# Reading a Binder Interface, One Mutation at a Time

The target is NADH-quinone oxidoreductase subunit C/D from an unclassified Candidatus Heimdallarchaeota, possibly a single domain of it.

Target sequence: MANKNLSLEEIEKKITSEFSDSETRIDPEARLNVFVENSKLLDVANYIKHELGFNHPNMCTATDTKEVIEVLWHVDNVIDDKILILRTNTDRDNSIVFSLTPVWKGMNWHERETYDLLGVKFDGHPDLRRLLLPDNWEGHPLREDYVYRKPNYRKLEDL

Starting minibinder sequence: MKKELSDYFEYLIKKTSISPERKRRLKRLFKKIIFNYKDTKSPKKLKKLIEIAVDIYENYSKFD

This is the structural model for those sequences.
Amino acid sequence: MANKNLSLEEIEKKITSEFSDSETRIDPEARLNVFVENSKLLDVANYIKHELGFNHPNMCTATDTKEVIEVLWHVDNVIDDKILILRTNTDRDNSIVFSLTPVWKGMNWHERETYDLLGVKFDGHPDLRRLLLPDNWEGHPLREDYVYRKPNYRKLEDL
Amino acid sequence: MKKELSDYFEYLIKKTSISPERKRRLKRLFKKIIFNYKDTKSPKKLKKLIEIAVDIYENYSKFD
């Protein structure tokens, strides 16, 4: 039972000891950033939740850096008031990462939103489909190379 | 500046006739955009992304 209200530095050491290939950084806003390859994503996420008490899924999003798509999950240890951001990079042309819905069910719609707007596929998501945009919408509007042309939508009945 | 972008967002959302539920979700998306891009995108690009998000919610969103 990890109910000691560990510092971010202590949490960082536990993660890097358990997962030697992870990279970590505590940012100026006092959030622990954890960078892992997609292949380790589920193992690290399970450790963070079950061993370190990060039970609250806050959000999922992604960033188009022009070189890669970086996927971010924010999770909180509400009892100890700690914030962690789990990060992984994926290829811009084939953007696939593991879904974290098996670890935090509350990531469901956040991952769908990220798929919808940024085009990241979440392997293992139970119902991955557009959340906001119509099904026949072309492209992902938050990508760097997206050209927004209003209207970018045609009703199926008009085709 | 974050305050200027927040004021701009509130200006845009006030002009919409979308439901309170859609406004709440749009506010959450605004926070994600600011978090993701405040350090890597120009204010002009951030304003454009905000405009796209508002337009989607007002005119194209199938989300109830």

All structures and binding outcomes here are computed from models of the target and binder together, not measured.

## p.Arg28His, p.Phe35Leu and p.Leu49Phe

Q: The first variant changes the starting design at two positions in the binder's helix 2, with p.Arg28His and p.Phe35Leu, and at one in helix 3, with p.Leu49Phe. What happens to predicted binding?

A: It is essentially unchanged, so the starting design remains the best design so far. Arg28 had hydrogen-bonded to the backbone of the target's Asn58 and rested against its His110; His28 holds no steady contact. Phe35 had covered the target's Met59 and His74, while Leu35 only grazes Met59. Position 49 goes the other way: Leu49 touched the target's Leu142, and Phe49 reaches Leu117, Pro141 and Leu142. The larger ring at 49 may offset the losses in helix 2, though the whole pose also shifts.

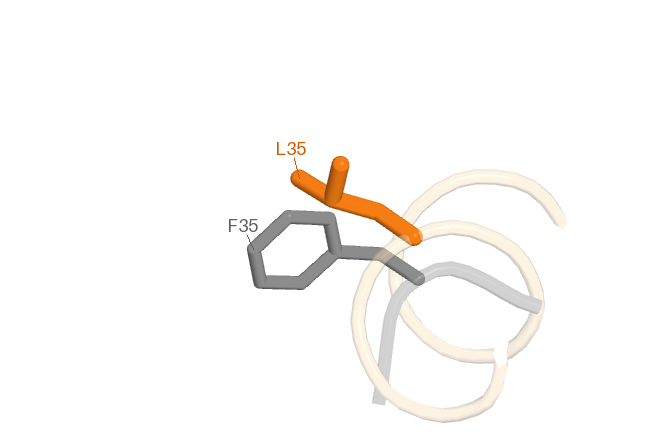
Close-up of p.Phe35Leu, old side chain gray and new one orange, with the old binder laid onto the new pose and no target residue (blue) close enough to be drawn. Dashes in these pictures mark polar contacts in a single prediction; the discussion ignores those that don't recur across predictions.

## p.Arg28Lys, p.Asn36Gln and p.Ile56Glu

Q: Two mutations in helix 2, p.Arg28Lys and p.Asn36Gln, each swap one polar side chain for another. The third, p.Ile56Glu in helix 3, replaces an oily side chain with a charged one. How does the variant fare?

A: It comes out behind in the prediction, and the best design so far stays as it was. The model finds no placement reliable enough to read new contacts from. The old ones are clear: Arg28 met Asn58 and His110 of the target, Asn36 hydrogen-bonded to the target's Thr61 and the backbone of Ala62, and Ile56 nestled against its Leu133 and Pro141. A charge set against that oily pair is a likely problem, but the three mutations cannot be separated.

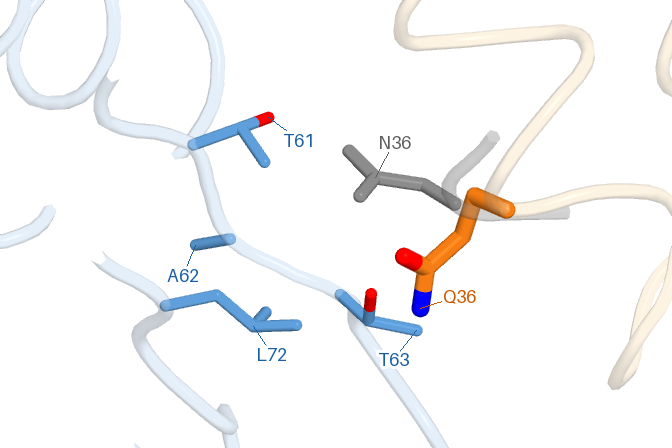
Close-up of p.Asn36Gln, with the variant laid onto the earlier design's pose, near the target's Thr61, Ala62, Thr63 and Leu72.

## p.Leu49Gln

Q: Position 49 in helix 3 comes up again, this time alone. What does p.Leu49Gln do, trading an oily side chain for a polar one of similar length?

A: The modelled interface improves by a large margin, and this variant becomes the best design so far. Leu49 only rested against the target's Leu142. Gln49 keeps that contact and adds a hydrogen bond to the backbone of the same residue, which probably explains part of the gain. The pose shifts too. Arg28 now lies against the target's Trp109, Lys45 meets Glu144 and Ile52 reaches Leu142, while Phe35 leaves His74 and Asn36 gives up its bonds to Thr61 and Ala62.

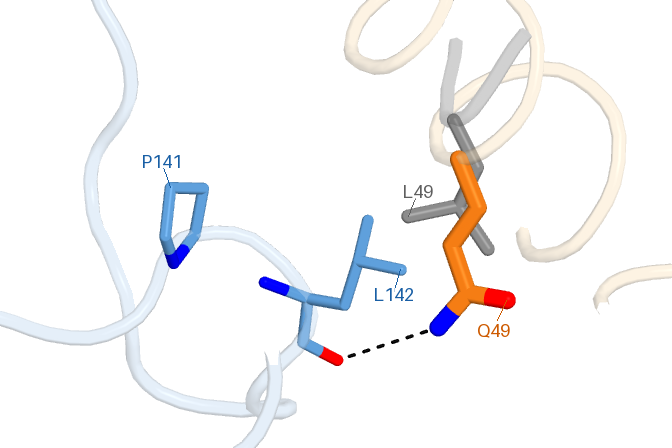
Close-up of p.Leu49Gln beside the target's Pro141 and Leu142.

## p.Lys41Tyr

Q: Lys41 sits in the loop between helices 2 and 3. With p.Leu49Gln carried forward, what does p.Lys41Tyr do?

A: It is predicted to weaken binding severely, so Lys41 stays. The contacts alone would not suggest this. Lys41 has no steady partner on the target in the current model, whereas Tyr41 gains a hydrogen bond to the backbone of the target's Asp64. The one visible loss is at Phe35, which no longer touches the target's Met59. That seems too little to account for so large a drop, and the cause remains open.

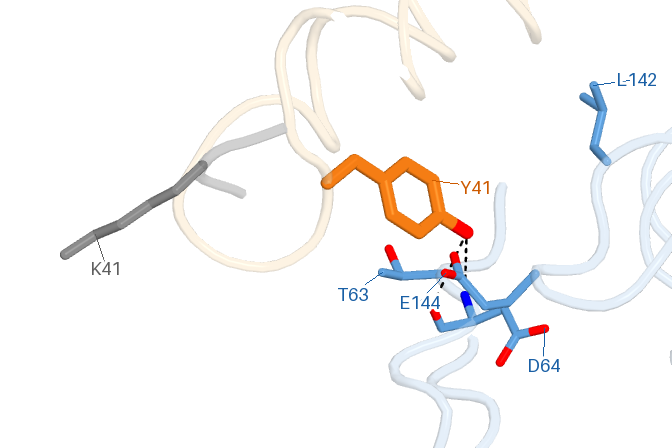
Close-up of p.Lys41Tyr, with the old binder laid onto the new pose, near the target's Thr63, Asp64, Leu142 and Glu144.

## p.Asp39Phe, p.Glu58Arg and p.Phe63Tyr

Q: This variant puts an aromatic ring in the loop with p.Asp39Phe, reverses a charge in helix 3 with p.Glu58Arg, and adds a hydroxyl near the binder's end with p.Phe63Tyr. Is the combination favorable?

A: It is computed to be strongly unfavorable, and none of the three is kept. Phe39 does gain contacts, covering the target's Thr63, Leu72 and Arg87 where Asp39 only brushed Arg87. Elsewhere, Glu58 had formed a salt bridge with the target's Arg154, and Arg58 instead sits near the like-charged Lys150. Phe63 had rested on Leu131 and Leu132, and Tyr63 finds no steady contact. The reversed charge is a plausible culprit, but the variant does not isolate it.

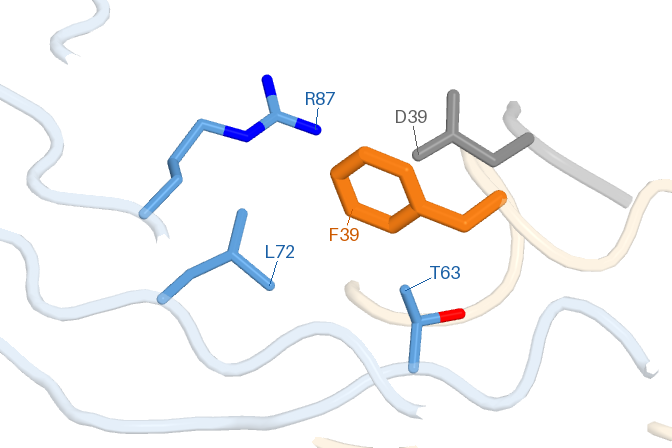
Close-up of p.Asp39Phe, with the old binder laid onto the new pose, near the target's Thr63, Leu72 and Arg87.

## p.Phe35Leu

Q: Phe35 in helix 2 was changed once before, in company. What does p.Phe35Leu do alone, in the best design so far?

A: Predicted affinity is lower, and Phe35 is retained. In this design the ring spans the target's Arg31, Met59, Leu72 and Ile85. Leu35 keeps only Met59, and the pose shifts. Leucine is oily too, so the likelier loss is the size and flat face of the aromatic ring.

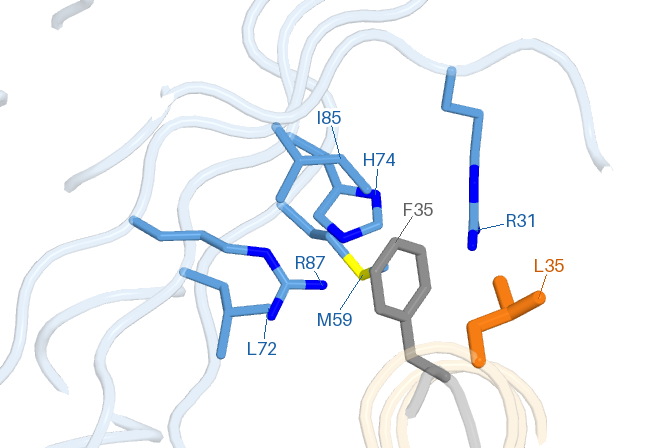
Close-up of p.Phe35Leu near the target's Arg31, Met59, Leu72, His74, Ile85 and Arg87.

## p.Tyr60Gln

Q: Tyr60 lies late in helix 3. What follows from p.Tyr60Gln, which removes its aromatic ring?

A: The variant falls behind in the prediction, so Tyr60 stays. Tyr60 rests against the target's Trp137. Gln60 still touches Trp137 and even adds Leu133, so the number of neighbors is not the issue. Losing a ring that can sit against tryptophan may be what matters. Away from the mutation, Asn36 also loses its hydrogen bond to the target's Thr63.

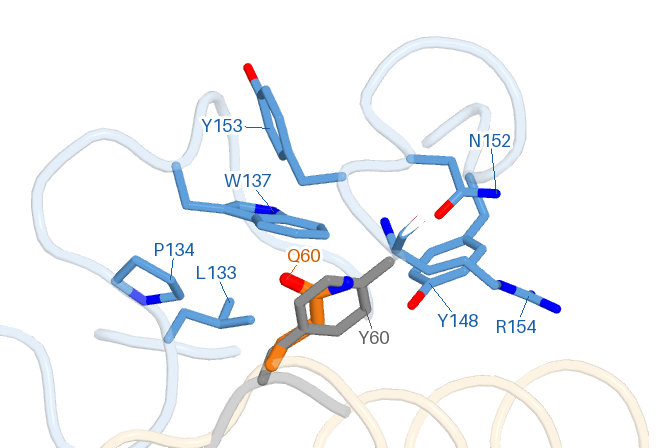
Close-up of p.Tyr60Gln near the target's Leu133, Trp137, Tyr148, Tyr153 and Arg154.

## p.Ile33Trp

Q: Ile33 is a mid-sized oily residue in helix 2. Would a much larger one, introduced by p.Ile33Trp, serve better?

A: The modelled interface deteriorates sharply, and Ile33 remains. Trp33 keeps the contact with the target's Leu142 and gains a hydrogen bond to its Thr61. Its neighbors in the helix pay for it: Arg28 leaves the target's Trp109, Leu29 leaves Leu117 and Phe35 leaves Leu72. The added bulk probably disturbs the fit of the helix around it.

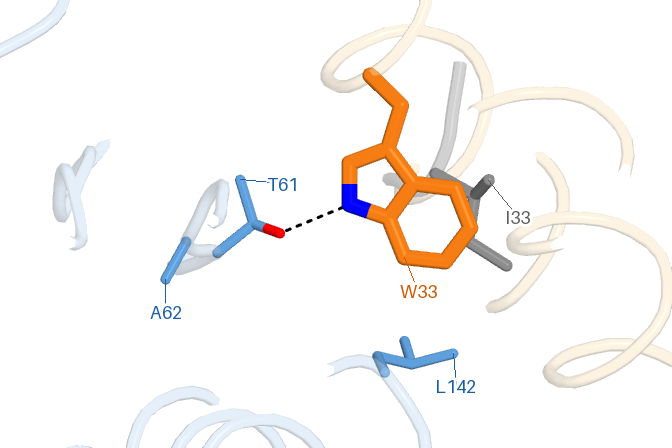
Close-up of p.Ile33Trp near the target's Thr61, Ala62 and Leu142.

## p.Phe35Leu, p.Ser61Ala and p.Phe63Val

Q: Here p.Phe35Leu returns with two mutations near the binder's end, p.Ser61Ala and p.Phe63Val. Do the companions rescue it?

A: They do not; predicted affinity is much lower, and the best design so far is unchanged. Leu35 merely skims the target's Arg31, Met59 and His74. Ala61 grazes Leu132 just as Ser61 did. Val63 keeps Leu131, loses Leu132 and picks up Trp109, while Arg28 loses Trp109 and Asn36 loses Thr63. Two aromatic rings have become smaller side chains, which may explain the thinner contact, though their shares cannot be told apart.

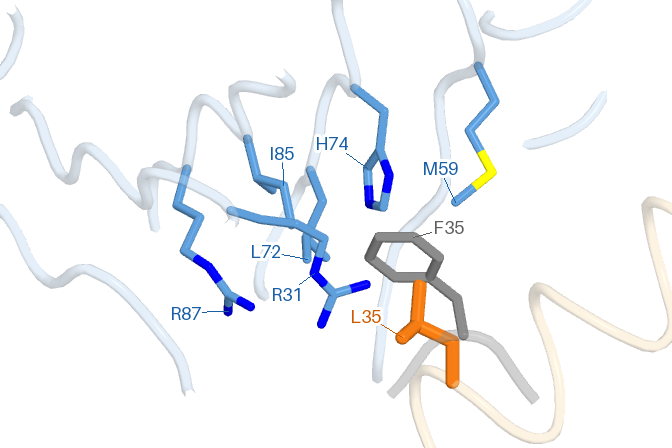
Close-up of p.Phe35Leu, in the variant that also changes Ser61 and Phe63, near the target's Arg31, Met59, Leu72, His74, Ile85 and Arg87.

## p.Phe35Met

Q: If leucine is too short at position 35, might a longer, flexible oily side chain do? What does p.Phe35Met give?

A: It is predicted to weaken binding by a wide margin, and Phe35 stays once more. Met35 reaches the target's Met59 and His74 but gives up Arg31, Leu72 and Ile85, and Asn36 loses its hydrogen bond to Thr63. Oiliness alone does not seem to be enough here, which again points to the aromatic ring.

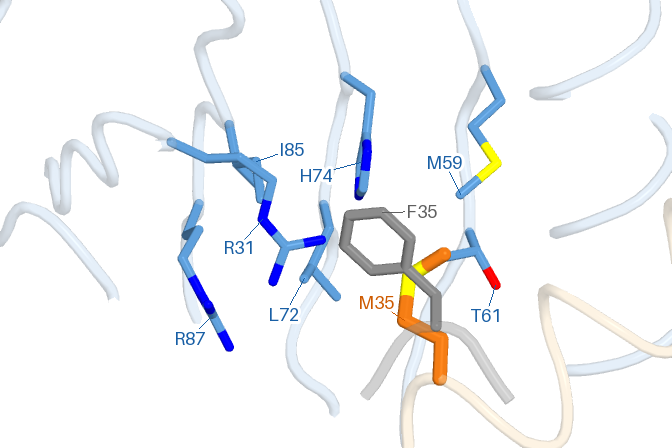
Close-up of p.Phe35Met near the target's Arg31, Met59, Leu72, His74 and Ile85.

## p.Asp55Asn

Q: Asp55 is in the middle of helix 3. The mutation p.Asp55Asn keeps its size and removes its negative charge. Does that matter?

A: In the prediction it does: the variant comes out behind, and Asp55 is kept. Asp55 hydrogen-bonds to the target's Tyr148 and lies against it, whereas Asn55 has no steady contact. Ile52 gains the target's Pro141, without making up the difference. Since the two side chains are nearly the same size, the lost charge is the likeliest reason.

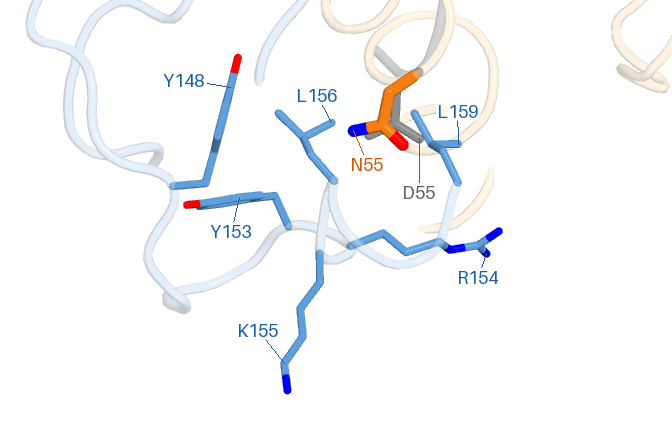
Close-up of p.Asp55Asn near the target's Tyr148, Tyr153, Arg154 and Lys155.

## p.Leu29Lys, p.Gln49Lys and p.Ser61Phe

Q: Two lysines enter, through p.Leu29Lys in helix 2 and p.Gln49Lys in helix 3, along with an aromatic ring near the end through p.Ser61Phe. What is the result?

A: The variant is computed to be highly unfavorable, and all three mutations are dropped. Its modelled placement is too uncertain to interpret. What is at stake is known: Leu29 rests on the target's Leu117, Gln49 bonds to the backbone of Leu142, and Ser61 just grazes Leu132. A charged lysine facing Leu117 is a poor match in polarity, which may contribute.

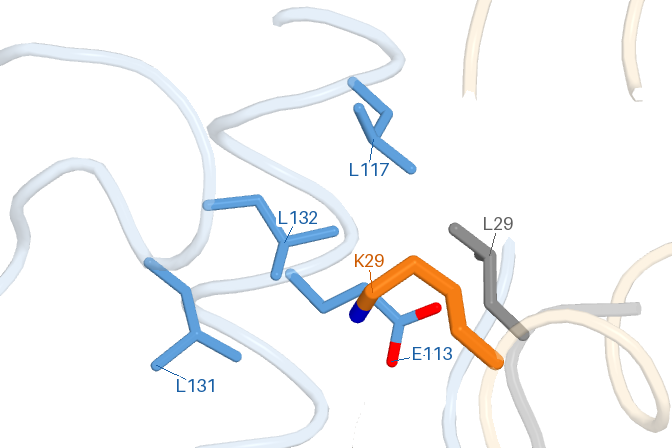
Close-up of p.Leu29Lys near the target's Glu113, Leu117, Leu131 and Leu132.

## p.Glu51Asp

Q: Glu51 in helix 3 has no steady contact with the target. Is p.Glu51Asp, which keeps the charge and shortens the side chain, therefore harmless?

A: Not according to the prediction, which places it behind; Glu51 stays. Asp51 touches nothing steadily either. Lys62 even gains contacts, with a hydrogen bond to the backbone of the target's Arg130 and new neighbors in Leu133 and Pro134. The contacts do not explain this result.

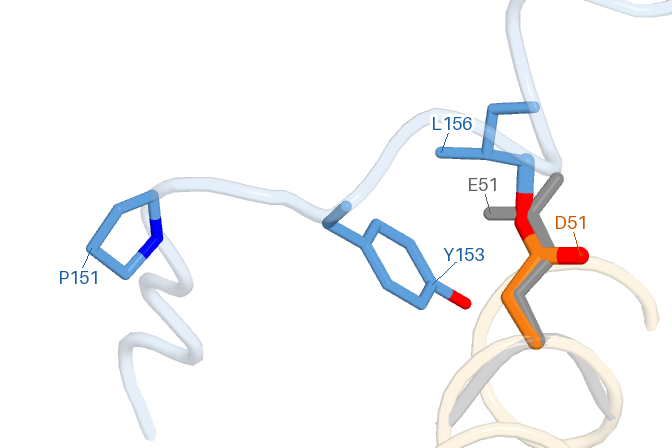
Close-up of p.Glu51Asp, with the target's Pro151, Tyr153 and Leu156.

## p.Asp39Pro

Q: Asp39 in the loop only brushes the target's Arg87. What does p.Asp39Pro do by placing a rigid residue there?

A: Predicted binding weakens, and Asp39 is retained. Pro39 has no steady contact of its own, but the effects spread: Asn36 loses its hydrogen bond to the target's Thr63, Lys45 loses Glu144 and Ile52 loses Leu142. Proline restricts the backbone, so it may hold the loop in a shape that suits the neighboring helices less well.

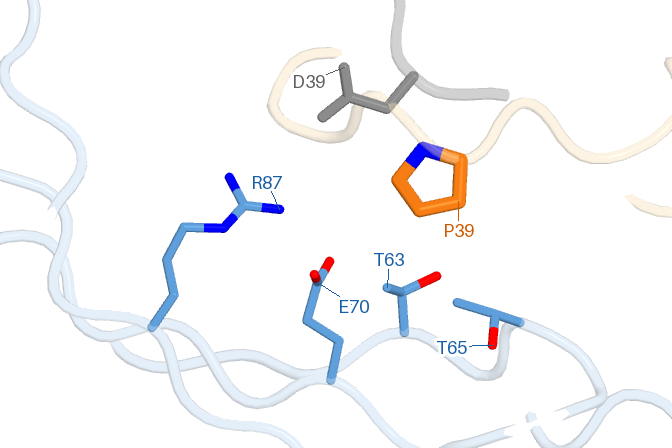
Close-up of p.Asp39Pro near the target's Thr63, Thr65, Glu70 and Arg87.

## p.Ile52Ser, p.Ile56Tyr and p.Ser61Met

Q: Helix 3 presents two isoleucines to the target. What becomes of the design when p.Ile52Ser and p.Ile56Tyr replace them, together with p.Ser61Met?

A: It comes out far behind in the prediction, and both isoleucines stay. Again the model offers no dependable placement. Before the change, Ile52 sits against the target's Leu142 and Tyr148, and Ile56 against Leu132, Leu133, Pro141 and Tyr148. Small, polar serine is a weak substitute for isoleucine on such a surface, though the blame cannot be assigned to one mutation.

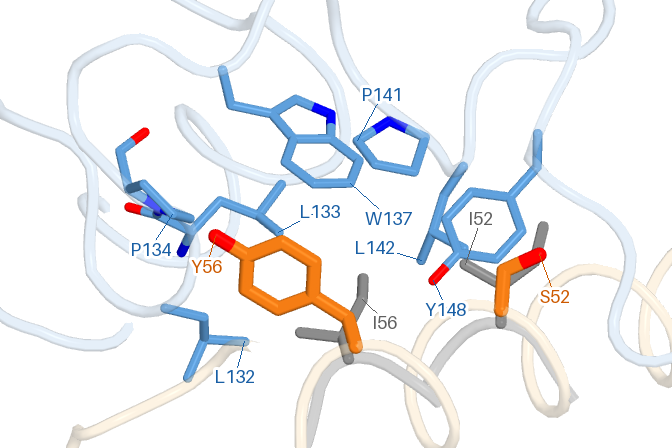
Close-up of p.Ile56Tyr and p.Ile52Ser, with the variant laid onto the earlier design's pose, near the target's Leu132, Leu133, Pro141, Leu142 and Tyr148.

## p.Tyr60Gln, p.Lys62Ile and p.Phe63Tyr

Q: The mutation p.Tyr60Gln returns, now with p.Lys62Ile and p.Phe63Tyr beside it at the binder's end. Does the new company change the picture?

A: The variant is still predicted to bind less well, and nothing is carried forward. Gln60 keeps its contact with the target's Trp137. Ile62 grazes Leu132 and Pro134, where Lys62 grazed only Leu132. Tyr63 barely meets Leu131, while Phe63 rested firmly on both Leu131 and Leu132. The loss of the ring at 60 fits the earlier result, but the weaker hold at 63 could contribute as well.

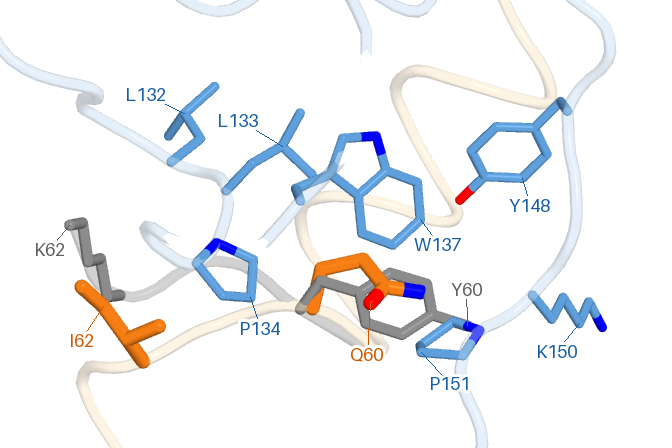
Close-up of p.Tyr60Gln and p.Lys62Ile near the target's Leu132, Leu133, Pro134, Trp137 and Tyr148.

## p.Arg28Met, p.Asn36Ala and p.Tyr37Thr

Q: Three helix 2 residues become smaller or less polar at once, through p.Arg28Met, p.Asn36Ala and p.Tyr37Thr. Does the interface suffer?

A: No: predicted affinity is higher, and with all three mutations this variant becomes the best design so far. Met28 lies against the target's Trp109 as Arg28 did, without a charge. Asn36 had a hydrogen bond to Thr63, and Ala36 rests directly on that residue. Tyr37 had no steady contact, and Thr37 brushes Thr63. Lys41 also gains a hydrogen bond to the backbone of Asp64. Less polar side chains may suit this stretch, but no single mutation can claim the gain.

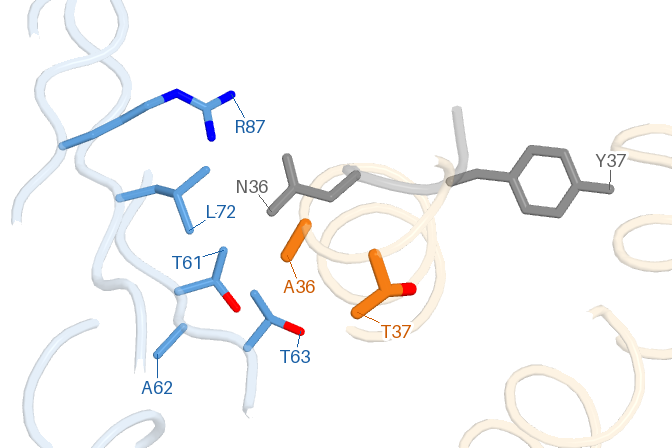
Close-up of p.Asn36Ala and p.Tyr37Thr near the target's Thr61, Ala62, Thr63, Leu72 and Arg87.

## p.Lys32Ser, p.Lys45Asp and p.Tyr57Leu

Q: This variant removes one positive charge with p.Lys32Ser in helix 2, reverses another with p.Lys45Asp in helix 3, and swaps a ring for a smaller oily group with p.Tyr57Leu. How does it compare?

A: The modelled interface deteriorates greatly, and the best design so far stands. Lys32 forms a salt bridge with the target's Glu113, hydrogen bonds to His110 and the backbone of Cys60, and contacts with Met59 and Thr61. Ser32 retains Thr61 and gains a hydrogen bond to His74. Lys45 pairs with Glu144, while Asp45 faces it with a like charge. Leu57 still covers Leu132, as Tyr57 did. Lost attraction to the two glutamates is a reasonable explanation, though the pose also shifts.

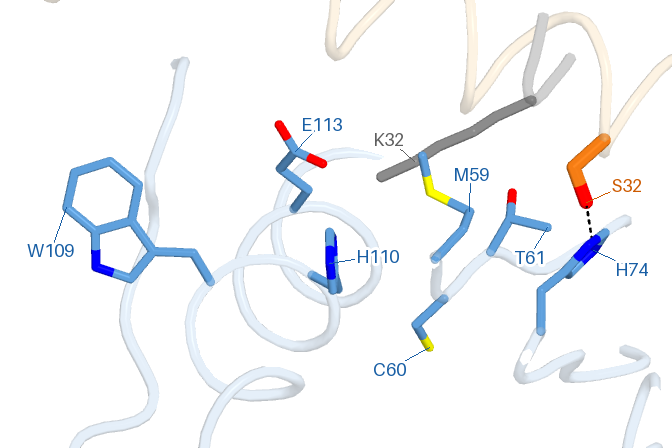
Close-up of p.Lys32Ser near the target's Met59, Cys60, Thr61, His74, Trp109, His110 and Glu113.

## The overall best design

The overall best is the starting design with p.Leu49Gln, p.Arg28Met, p.Asn36Ala and p.Tyr37Thr. It comes out far ahead of the start in the prediction, with a confidently modelled interface.

Final minibinder sequence: MKKELSDYFEYLIKKTSISPERKRRLKMLFKKIIFATKDTKSPKKLKKQIEIAVDIYENYSKFD

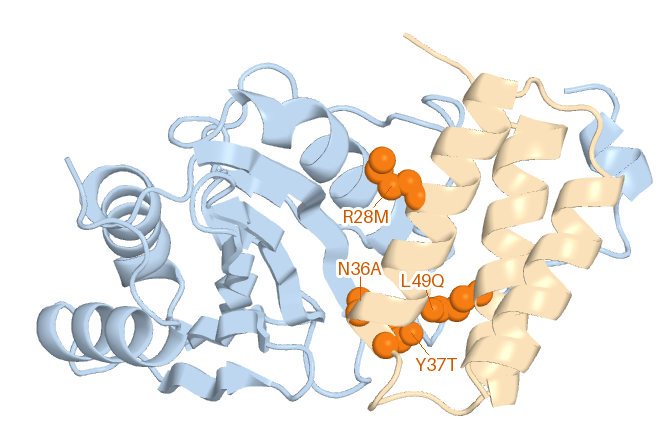
The whole final complex, with the target in pale blue, the binder in pale orange and the side chains that differ from the start as orange spheres.

## What this target wants from a binder

The predictions favor a helix 2 that combines one well-placed charge with oily contacts. Lys32 reaches the target's Glu113 and the strand around Met59 to Thr61; its replacement was tested only in company, with a large predicted loss. Position 35 favors phenylalanine: in the improved design, leucine and methionine each do worse alone, although leucine was tolerated in a triple change to the start. Position 33 favors isoleucine over bulky tryptophan. Methionine at 28 and alanine at 36 belong to a favorable trio, so their separate merits remain unknown.

In helix 3, position 49 has the clearest lesson: glutamine, which can both touch Leu142 and bond to its backbone, is predicted to be much better than leucine. Ile52 and Ile56 suit the oily surface around Leu132, Leu133, Pro141, Leu142 and Tyr148, though they were replaced only in combinations. Asp55 should keep its negative charge beside Tyr148, and Tyr60 its ring against Trp137.

Lysines at 41 and 45 can both pair with the target's Glu144 in the final model. Tyrosine at 41 is predicted to be very costly, and aspartate at 45 was part of a failing trio. The predictions advise against like charges facing each other, charged side chains on oily patches, and proline at loop position 39. Glu51 adds a caution: even a residue without steady contacts can matter in the prediction, for reasons the contacts do not show.